Interviewer: The starting design is a nanobody against Immunity protein 8 from Bacteroidota.

Target sequence: MEDFELWLEFENVDYSGSDVENEFCNIQVDLPDGRHYGINVWTYKFLNSAILQDEKSGNNLNGLYLPSPDLFVRELTRDCIEKVIADILRHGDIENVLNPSVIL

Starting nanobody: EVQLVESGGRLVRTGGSLRLSCAASGFISSIALMGWFRQAPGKEREVVAAIRIITGNSWHADSVKGRFTISRDNAKNTVYLQMNSLKPEDTAVYYCAARSPLEASREFFVYWGQGTQVTVSS

Computed backbone of the complex, before any changes:
Amino acid sequence: MEDFELWLEFENVDYSGSDVENEFCNIQVDLPDGRHYGINVWTYKFLNSAILQDEKSGNNLNGLYLPSPDLFVRELTRDCIEKVIADILRHGDIENVLNPSVIL
Amino acid sequence: EVQLVESGGRLVRTGGSLRLSCAASGFISSIALMGWFRQAPGKEREVVAAIRIITGNSWHADSVKGRFTISRDNAKNTVYLQMNSLKPEDTAVYYCAARSPLEASREFFVYWGQGTQVTVSS
Repeated sequence: MEDFELWLEFENVDYSGSDVENEFCNIQVDLPDGRHYGINVWTYKFLNSAILQDEKSGNNLNGLYLPSPDLFVRELTRDCIEKVIADILRHGDIENVLNPSVIL
Repeated sequence: EVQLVESGGRLVRTGGSLRLSCAASGFISSIALMGWFRQAPGKEREVVAAIRIITGNSWHADSVKGRFTISRDNAKNTVYLQMNSLKPEDTAVYYCAARSPLEASREFFVYWGQGTQVTVSS
């Protein structure tokens, strides 16, 4: 199927103290035709943790809102990200399934 | 927009202690990670310690383990670097840096302070 290459921030930067189910990262996707994408990814648990932190700190009107990432996943592992990107590509171009801001 | 302001750098004696502060301000919804870097004269900038703001999980470079401790006060949007048992080789400009969880580049830390000088004399 689709050949793509993944650069995963958690493989290329020291992520000491990370929890794969409660974390954020940046990823990049390269397609064989030269298309290149940068995608902000959060886990579902990280969203909940960020909301709680904003409530405590008063940020974003005490957690009333927050700017969103491009993609939510269950966990930040290479296996999970590979499966997710492959499934996204089955549905269409990455920028159309996610949003246009991911085009690099 | 995030602004980072370091403070607390000064001249101290070998074996002394010092606490650096970095206050974050601006239109920031969430900083997910903050860290301390240092650059000694003629050397490349190196990471000293970092902390995940949301969880409190931290790590320290081997060269400072047991001597330096990073910590946070989320109510003040501030992180600290407690520096104990200072040595002349700790002399450097110390920089605060931050990472937003919404960053889409390969640069991990994108927000930087102007730096605070720490000088450790014999």

How does it sit?

Designer: Numbering sequentially along each chain, CDR3 lies across target Trp7, Phe24 and Trp42 and makes backbone hydrogen bonds to Asn26 and Asn40. CDR2 rests on the target helix spanning Phe46 to Gln53. All structures and binding outcomes here are computed, reflecting how a structure prediction model rates each interface, not measurements.

Interviewer: What do the nanobody changes p.Asn57Ala, p.Arg99Gln and p.Ala104Lys do?

Designer: Asn57 has no steady contact, Arg99 salt-bridges target Glu9, and Ala104 grazes target Asn40. Predicted affinity is about unchanged, so the starting design stays. Lys104 gains a salt bridge to target Asp70 while Gln99 only hydrogen-bonds Glu9, so gain and loss may cancel.

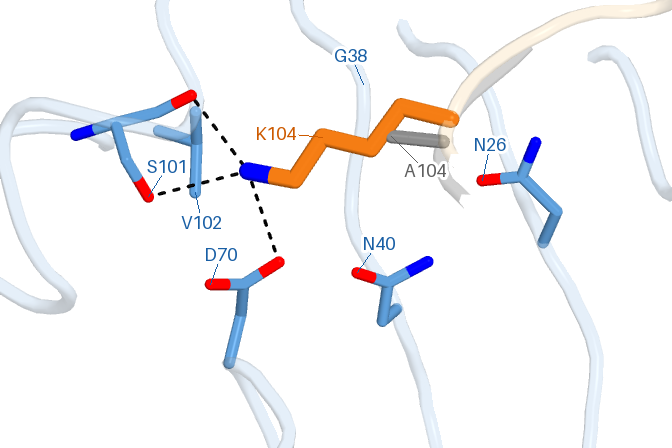
The p.Ala104Lys change near target Asn40 and Asp70, with the old side chain gray, the new orange and target residues blue. Dashes in these pictures mark polar contacts in a single prediction; the text goes by what most predictions agree on, which may be fewer bonds.

Interviewer: What about p.Ser100Trp, p.Pro101Ile and p.Arg106Trp?

Designer: Ser100 brushes target Phe24, Pro101 lies against Phe24, Trp42 and Phe46, and Arg106 meets Trp7 and Gln28. The variant comes out behind in the prediction. Trp106 spreads over more surface, but hydrogen bonds to target Trp42, Gln28 and Asn26 disappear, which bulk apparently cannot repay.

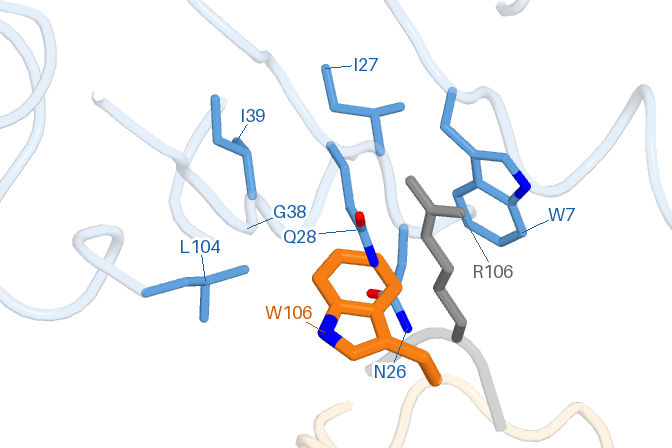
The p.Arg106Trp change near target Trp7 and Gln28.

Interviewer: And p.Ser30Gln with p.Arg52Val?

Designer: Ser30 has no regular partner, while Arg52 salt-bridges target Glu23. The pair is predicted to be harmless, though it is not kept. Both new residues only skim the target, suggesting that this bridge is dispensable.

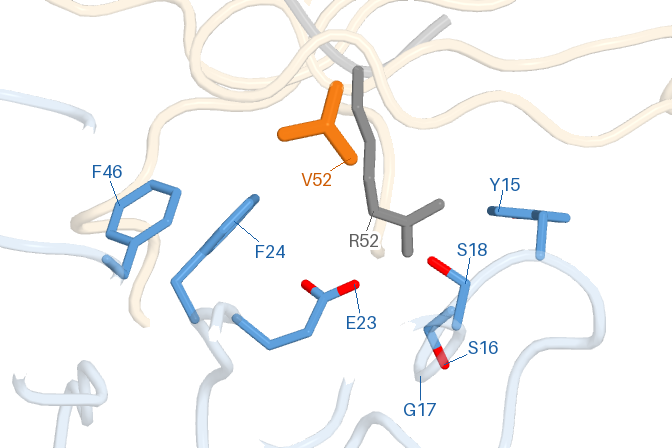
The p.Arg52Val change near target Glu23 and Phe24.

Interviewer: How does p.Ala32Trp fare?

Designer: Ala32, in CDR1, rests on target Phe24. With tryptophan, the modelled interface deteriorates. The ring also reaches target Phe46 and Ala50, but binder Leu102 loses target Pro69, so its bulk may disturb how CDR3 sits.

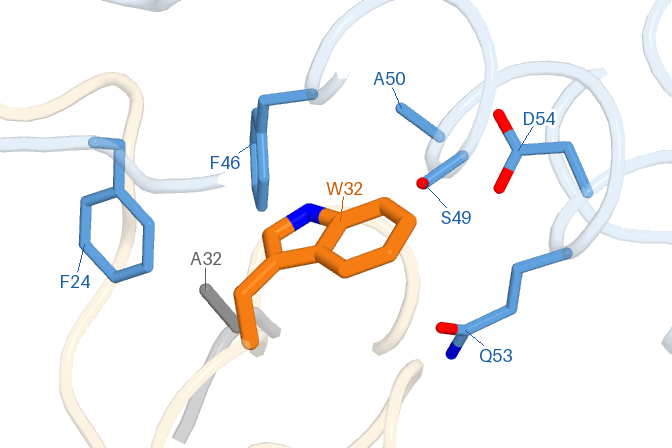
The p.Ala32Trp change near target Phe24, Phe46 and Ala50.

Interviewer: And p.Leu33Arg with p.Ala104Lys?

Designer: Leu33 makes no steady contact, and Ala104 only light ones. Predicted affinity increases, making this the current lead. Arg33 salt-bridges target Glu9 and hydrogen-bonds the Phe24 backbone, while Lys104 engages target Asp70 and Ser101. Both plausibly suit this acidic surface, though their shares cannot be separated.

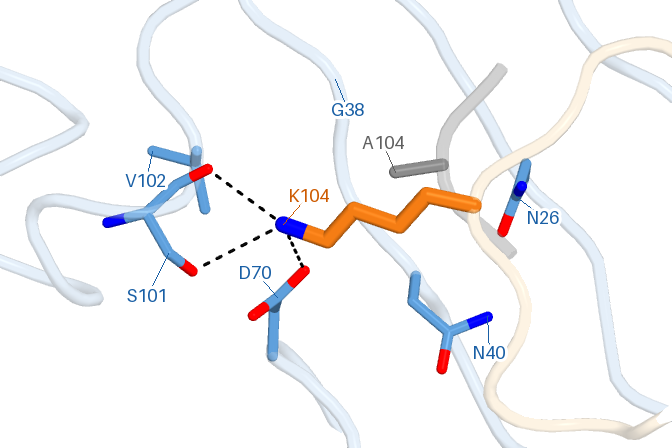
The p.Ala104Lys change near target Asp70 and Ser101.

Interviewer: What follows from p.Arg33His and p.Glu107Asn?

Designer: Arg33 pairs with target Glu9, which binder Glu107 hardly reaches. This variant is inferior by the score. His33 hydrogen-bonds target Ser16 and Glu23, but being shorter and mostly neutral, it probably cannot replace the salt bridge.

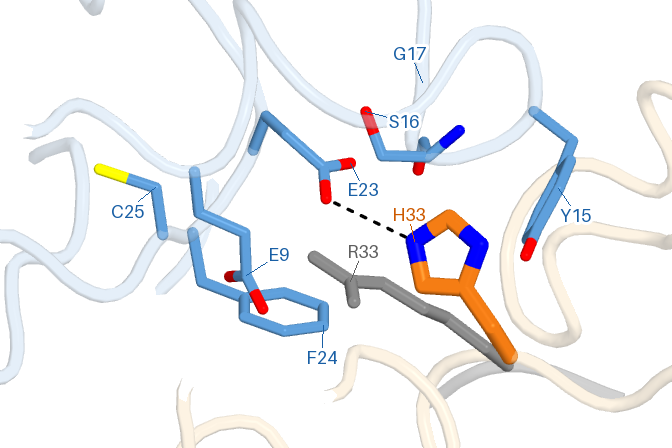
The p.Arg33His change near target Glu9, Ser16 and Glu23.

Interviewer: Take p.Arg99Asn, p.Lys104Gln and p.Phe108Leu together.

Designer: Arg99 and Lys104 pair with target Glu9 and Asp70, and Phe108 covers target Val13 and Tyr15. Predicted affinity decreases sharply. Gln104 still bonds to the target backbone and Leu108 keeps Val13, but both salt bridges vanish, likely the main cost.

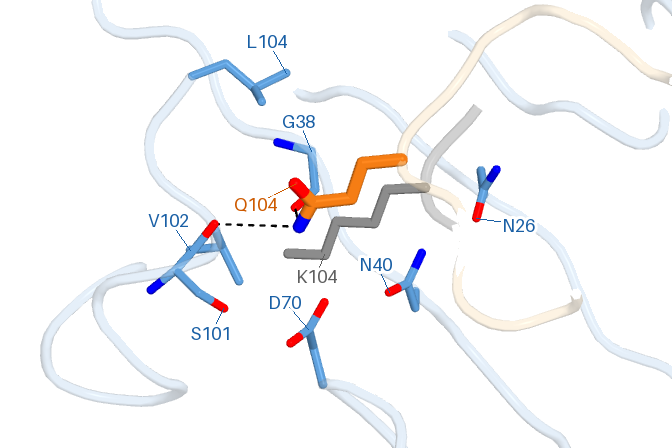
The p.Lys104Gln change near target Gly38, Asp70 and Ser101.

Interviewer: What about p.Ile54Val with p.Phe108Tyr?

Designer: Ile54 sits on the target helix, and Phe108 on target Val13 and Tyr15. The prediction is about level, and the current lead stays. Valine gives up target Ala50 and tyrosine keeps both partners, so these conservative changes seem to preserve enough packing.

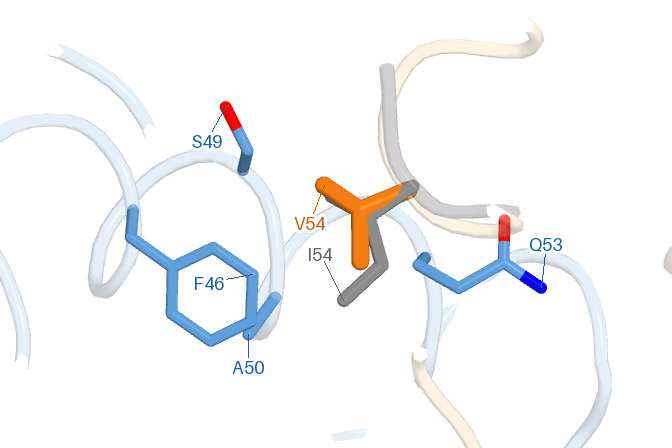
The p.Ile54Val change near target Phe46, Ala50 and Gln53.

Interviewer: And p.Arg52Asn, p.Leu102Tyr and p.Glu103His?

Designer: Arg52 bridges to target Glu23, Leu102 touches target Trp42 and Pro67, and the Glu103 backbone bonds to target Asn26. The modelled interface improves, and all three are carried forward. Asn52 hydrogen-bonds Glu23, which binder Arg33 now pairs with instead of Glu9. Tyr102 adds target Ser68 and a hydrogen bond to the Pro67 backbone, and the backbones of Tyr102 and His103 bond to target Asn40. A ring with a polar tip may suit that target loop, but no variant isolates it.

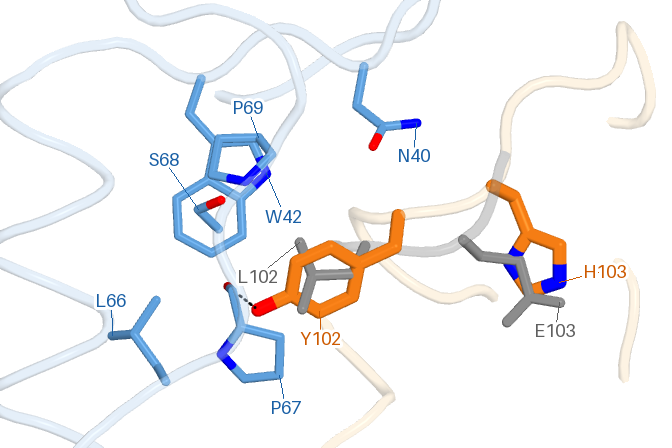
The p.Leu102Tyr and p.Glu103His changes near target Asn40, Trp42 and Pro67.

Interviewer: How about p.Arg33Leu, p.Asn52Arg and p.Pro101Leu?

Designer: Arg33 and Asn52 share target Glu23, and the Pro101 backbone bonds to target Trp42. The combination is predicted to be harmful. Arg52 takes over the Glu23 bridge, but Leu33 retains only target Phe24, and Leu101 loses the Trp42 bond. Either loss could be responsible.

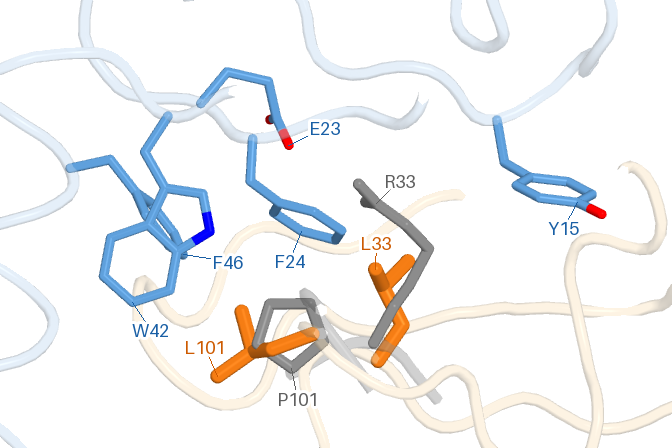
The p.Pro101Leu and p.Arg33Leu changes near target Glu23, Phe24 and Trp42.

Interviewer: What does p.Lys104Arg do alone?

Designer: Lys104 contacts target Asn26, Asn40 and Asp70. Arginine comes out ahead in the prediction and joins the current lead. It keeps the Asp70 bridge, lies against target Gly38 and Ser101, and adds a backbone bond to Gln28. Its longer, flat-ended side chain probably fills this site better at the same charge.

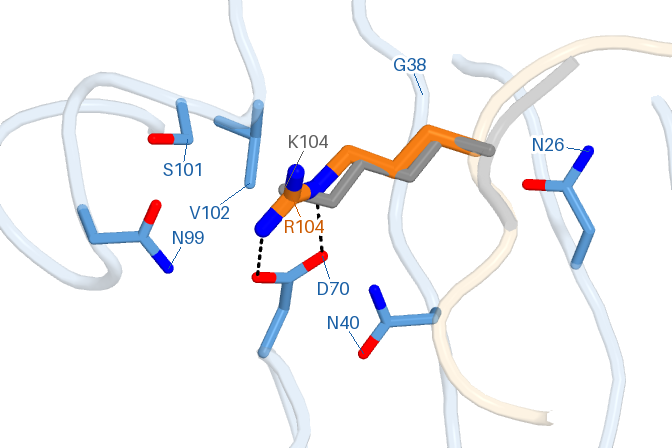
The p.Lys104Arg change near target Gly38, Asp70 and Ser101.

Interviewer: And p.Ala32Val, p.Arg99Glu and p.Arg106Leu?

Designer: Ala32 touches target Phe24, Arg99 pairs with Glu9, and Arg106 holds Trp7 and Gln28. The modelled interface deteriorates badly, and the pose shifts. Val32 touches more aromatics, but Leu106 nearly leaves the target, and Glu99 puts a negative charge beside target Glu9. Repulsion and lost packing probably both contribute.

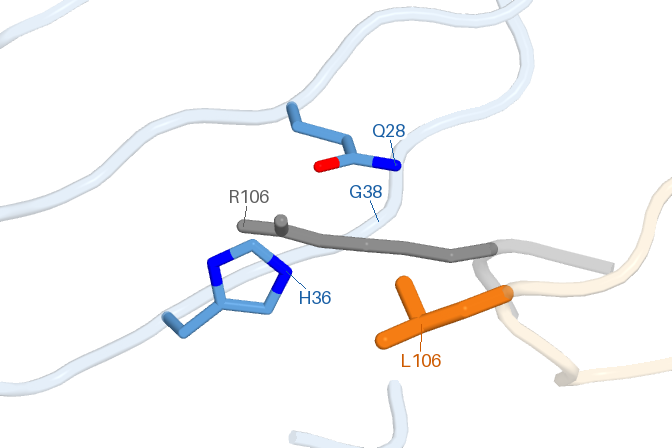
The p.Arg106Leu change near target Gln28 and His36, with the old binder laid onto the new pose.

Interviewer: What happens with p.Ile54Asn?

Designer: Ile54 lies against target Phe46, Ser49, Ala50 and Gln53. Predicted affinity decreases. Asparagine loses Ala50, but so did the tolerated valine, which points to polarity on this largely nonpolar patch as the likelier problem.

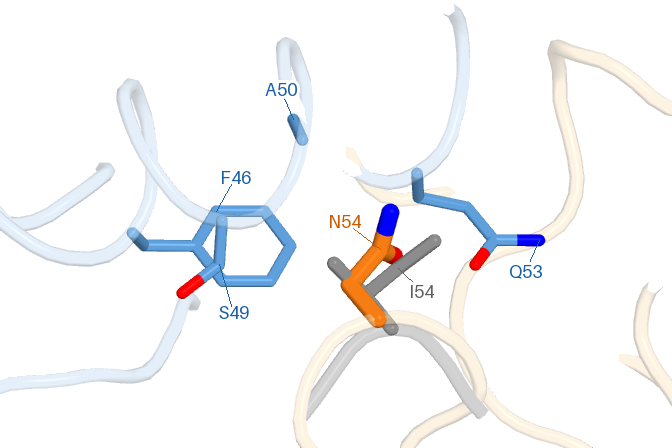
The p.Ile54Asn change near target Phe46, Ser49 and Ala50.

Interviewer: And p.Ser29Tyr?

Designer: Ser29, in CDR1, touches target Asn59. The variant roughly ties by the score and is not adopted. Tyrosine meets the same residue, apparently finding nothing more for its ring to cover.

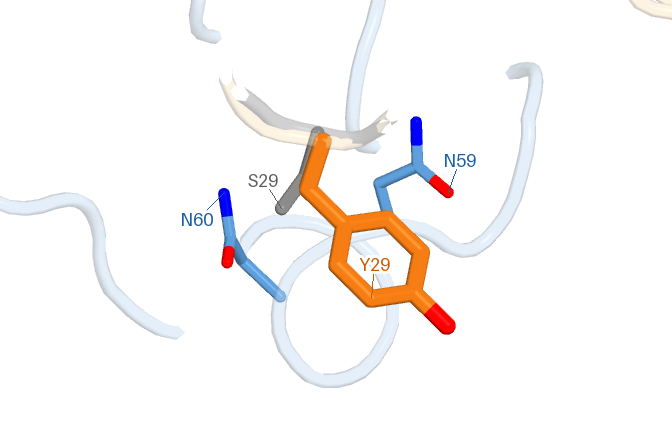
The p.Ser29Tyr change near target Asn59 and Asn60.

Interviewer: What about p.Pro101Leu with p.Arg106Leu?

Designer: Besides packing, Pro101 hydrogen-bonds target Trp42 through its backbone, and Arg106 bonds to target Gln28. The variant falls far behind in the prediction. The leucines keep the packing, but both bonds go, as do backbone bonds from binder Tyr102 and Arg104. Proline's rigidity and arginine's polar tip may keep the loop aligned.

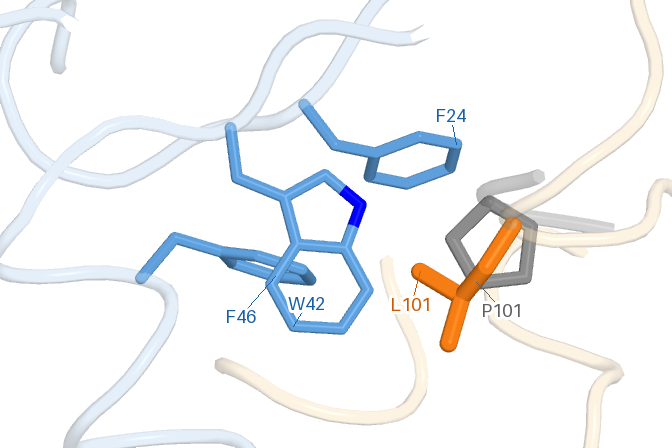
The p.Pro101Leu change near target Phe24, Trp42 and Phe46.

Interviewer: How does p.Phe108Pro fare?

Designer: Phe108 now contacts target Trp7, Glu9, Asn12 and Val13. Predicted affinity hardly moves, and the current lead stays. Proline merely grazes target Glu9 and Tyr15, so the ring's contacts seem to contribute little.

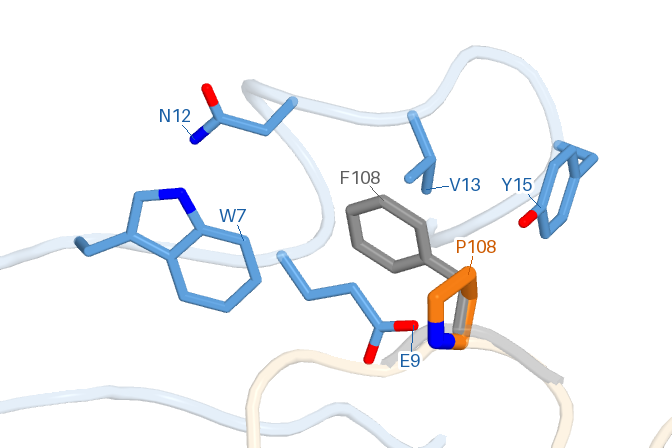
The p.Phe108Pro change near target Trp7, Glu9 and Tyr15.

Interviewer: And p.Phe108Tyr alone?

Designer: Phe108 starts on that same patch. The change is predicted to be harmless, and is not kept. Tyrosine retains target Trp7, Glu9 and Val13, again suggesting a tolerant position.

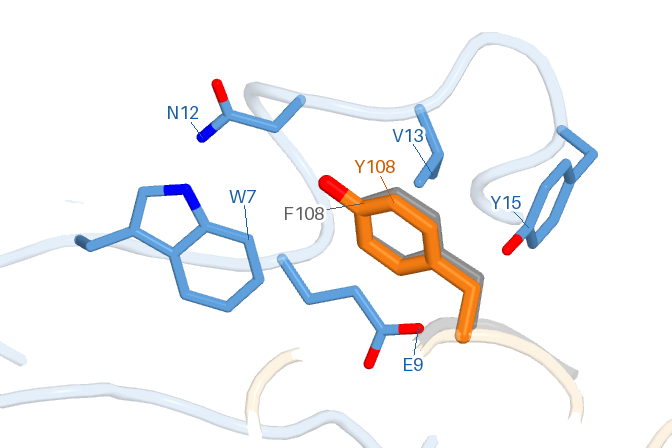
The p.Phe108Tyr change near target Trp7, Glu9 and Val13.

Interviewer: Which design is best overall?

Designer: The one carrying p.Leu33Arg, p.Arg52Asn, p.Leu102Tyr, p.Glu103His and p.Ala104Arg. It is far superior to the start by the score, with a confidently predicted interface.

Final nanobody: EVQLVESGGRLVRTGGSLRLSCAASGFISSIARMGWFRQAPGKEREVVAAINIITGNSWHADSVKGRFTISRDNAKNTVYLQMNSLKPEDTAVYYCAARSPYHRSREFFVYWGQGTQVTVSS

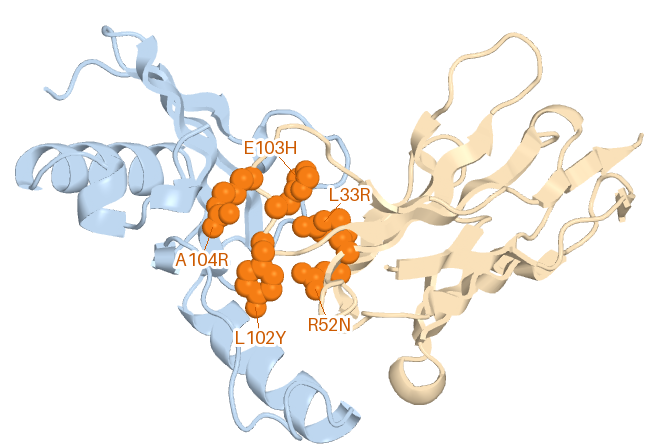
The final complex, with the target pale blue, the binder pale orange and side chains that differ from the start as orange spheres.

Interviewer: What does this target want from a binder?

Designer: The predictions favor positive side chains facing target Glu23, Glu9 and Asp70, supplied by binder Arg33, Arg99 and Arg104, with the clearest evidence at 104. They favor a CDR3 that keeps its backbone hydrogen bonds, with Pro101 and Tyr102 around target Trp42 and Arg106 on target Trp7 and Gln28, although those positions only change in combinations. Binder position 32 does best small and position 54 hydrophobic, while 29 and 108 allow some freedom. They argue against tryptophan at 32, a polar residue at 54, an acid facing target Glu9, and trading CDR3's hydrogen bonds for hydrophobic bulk.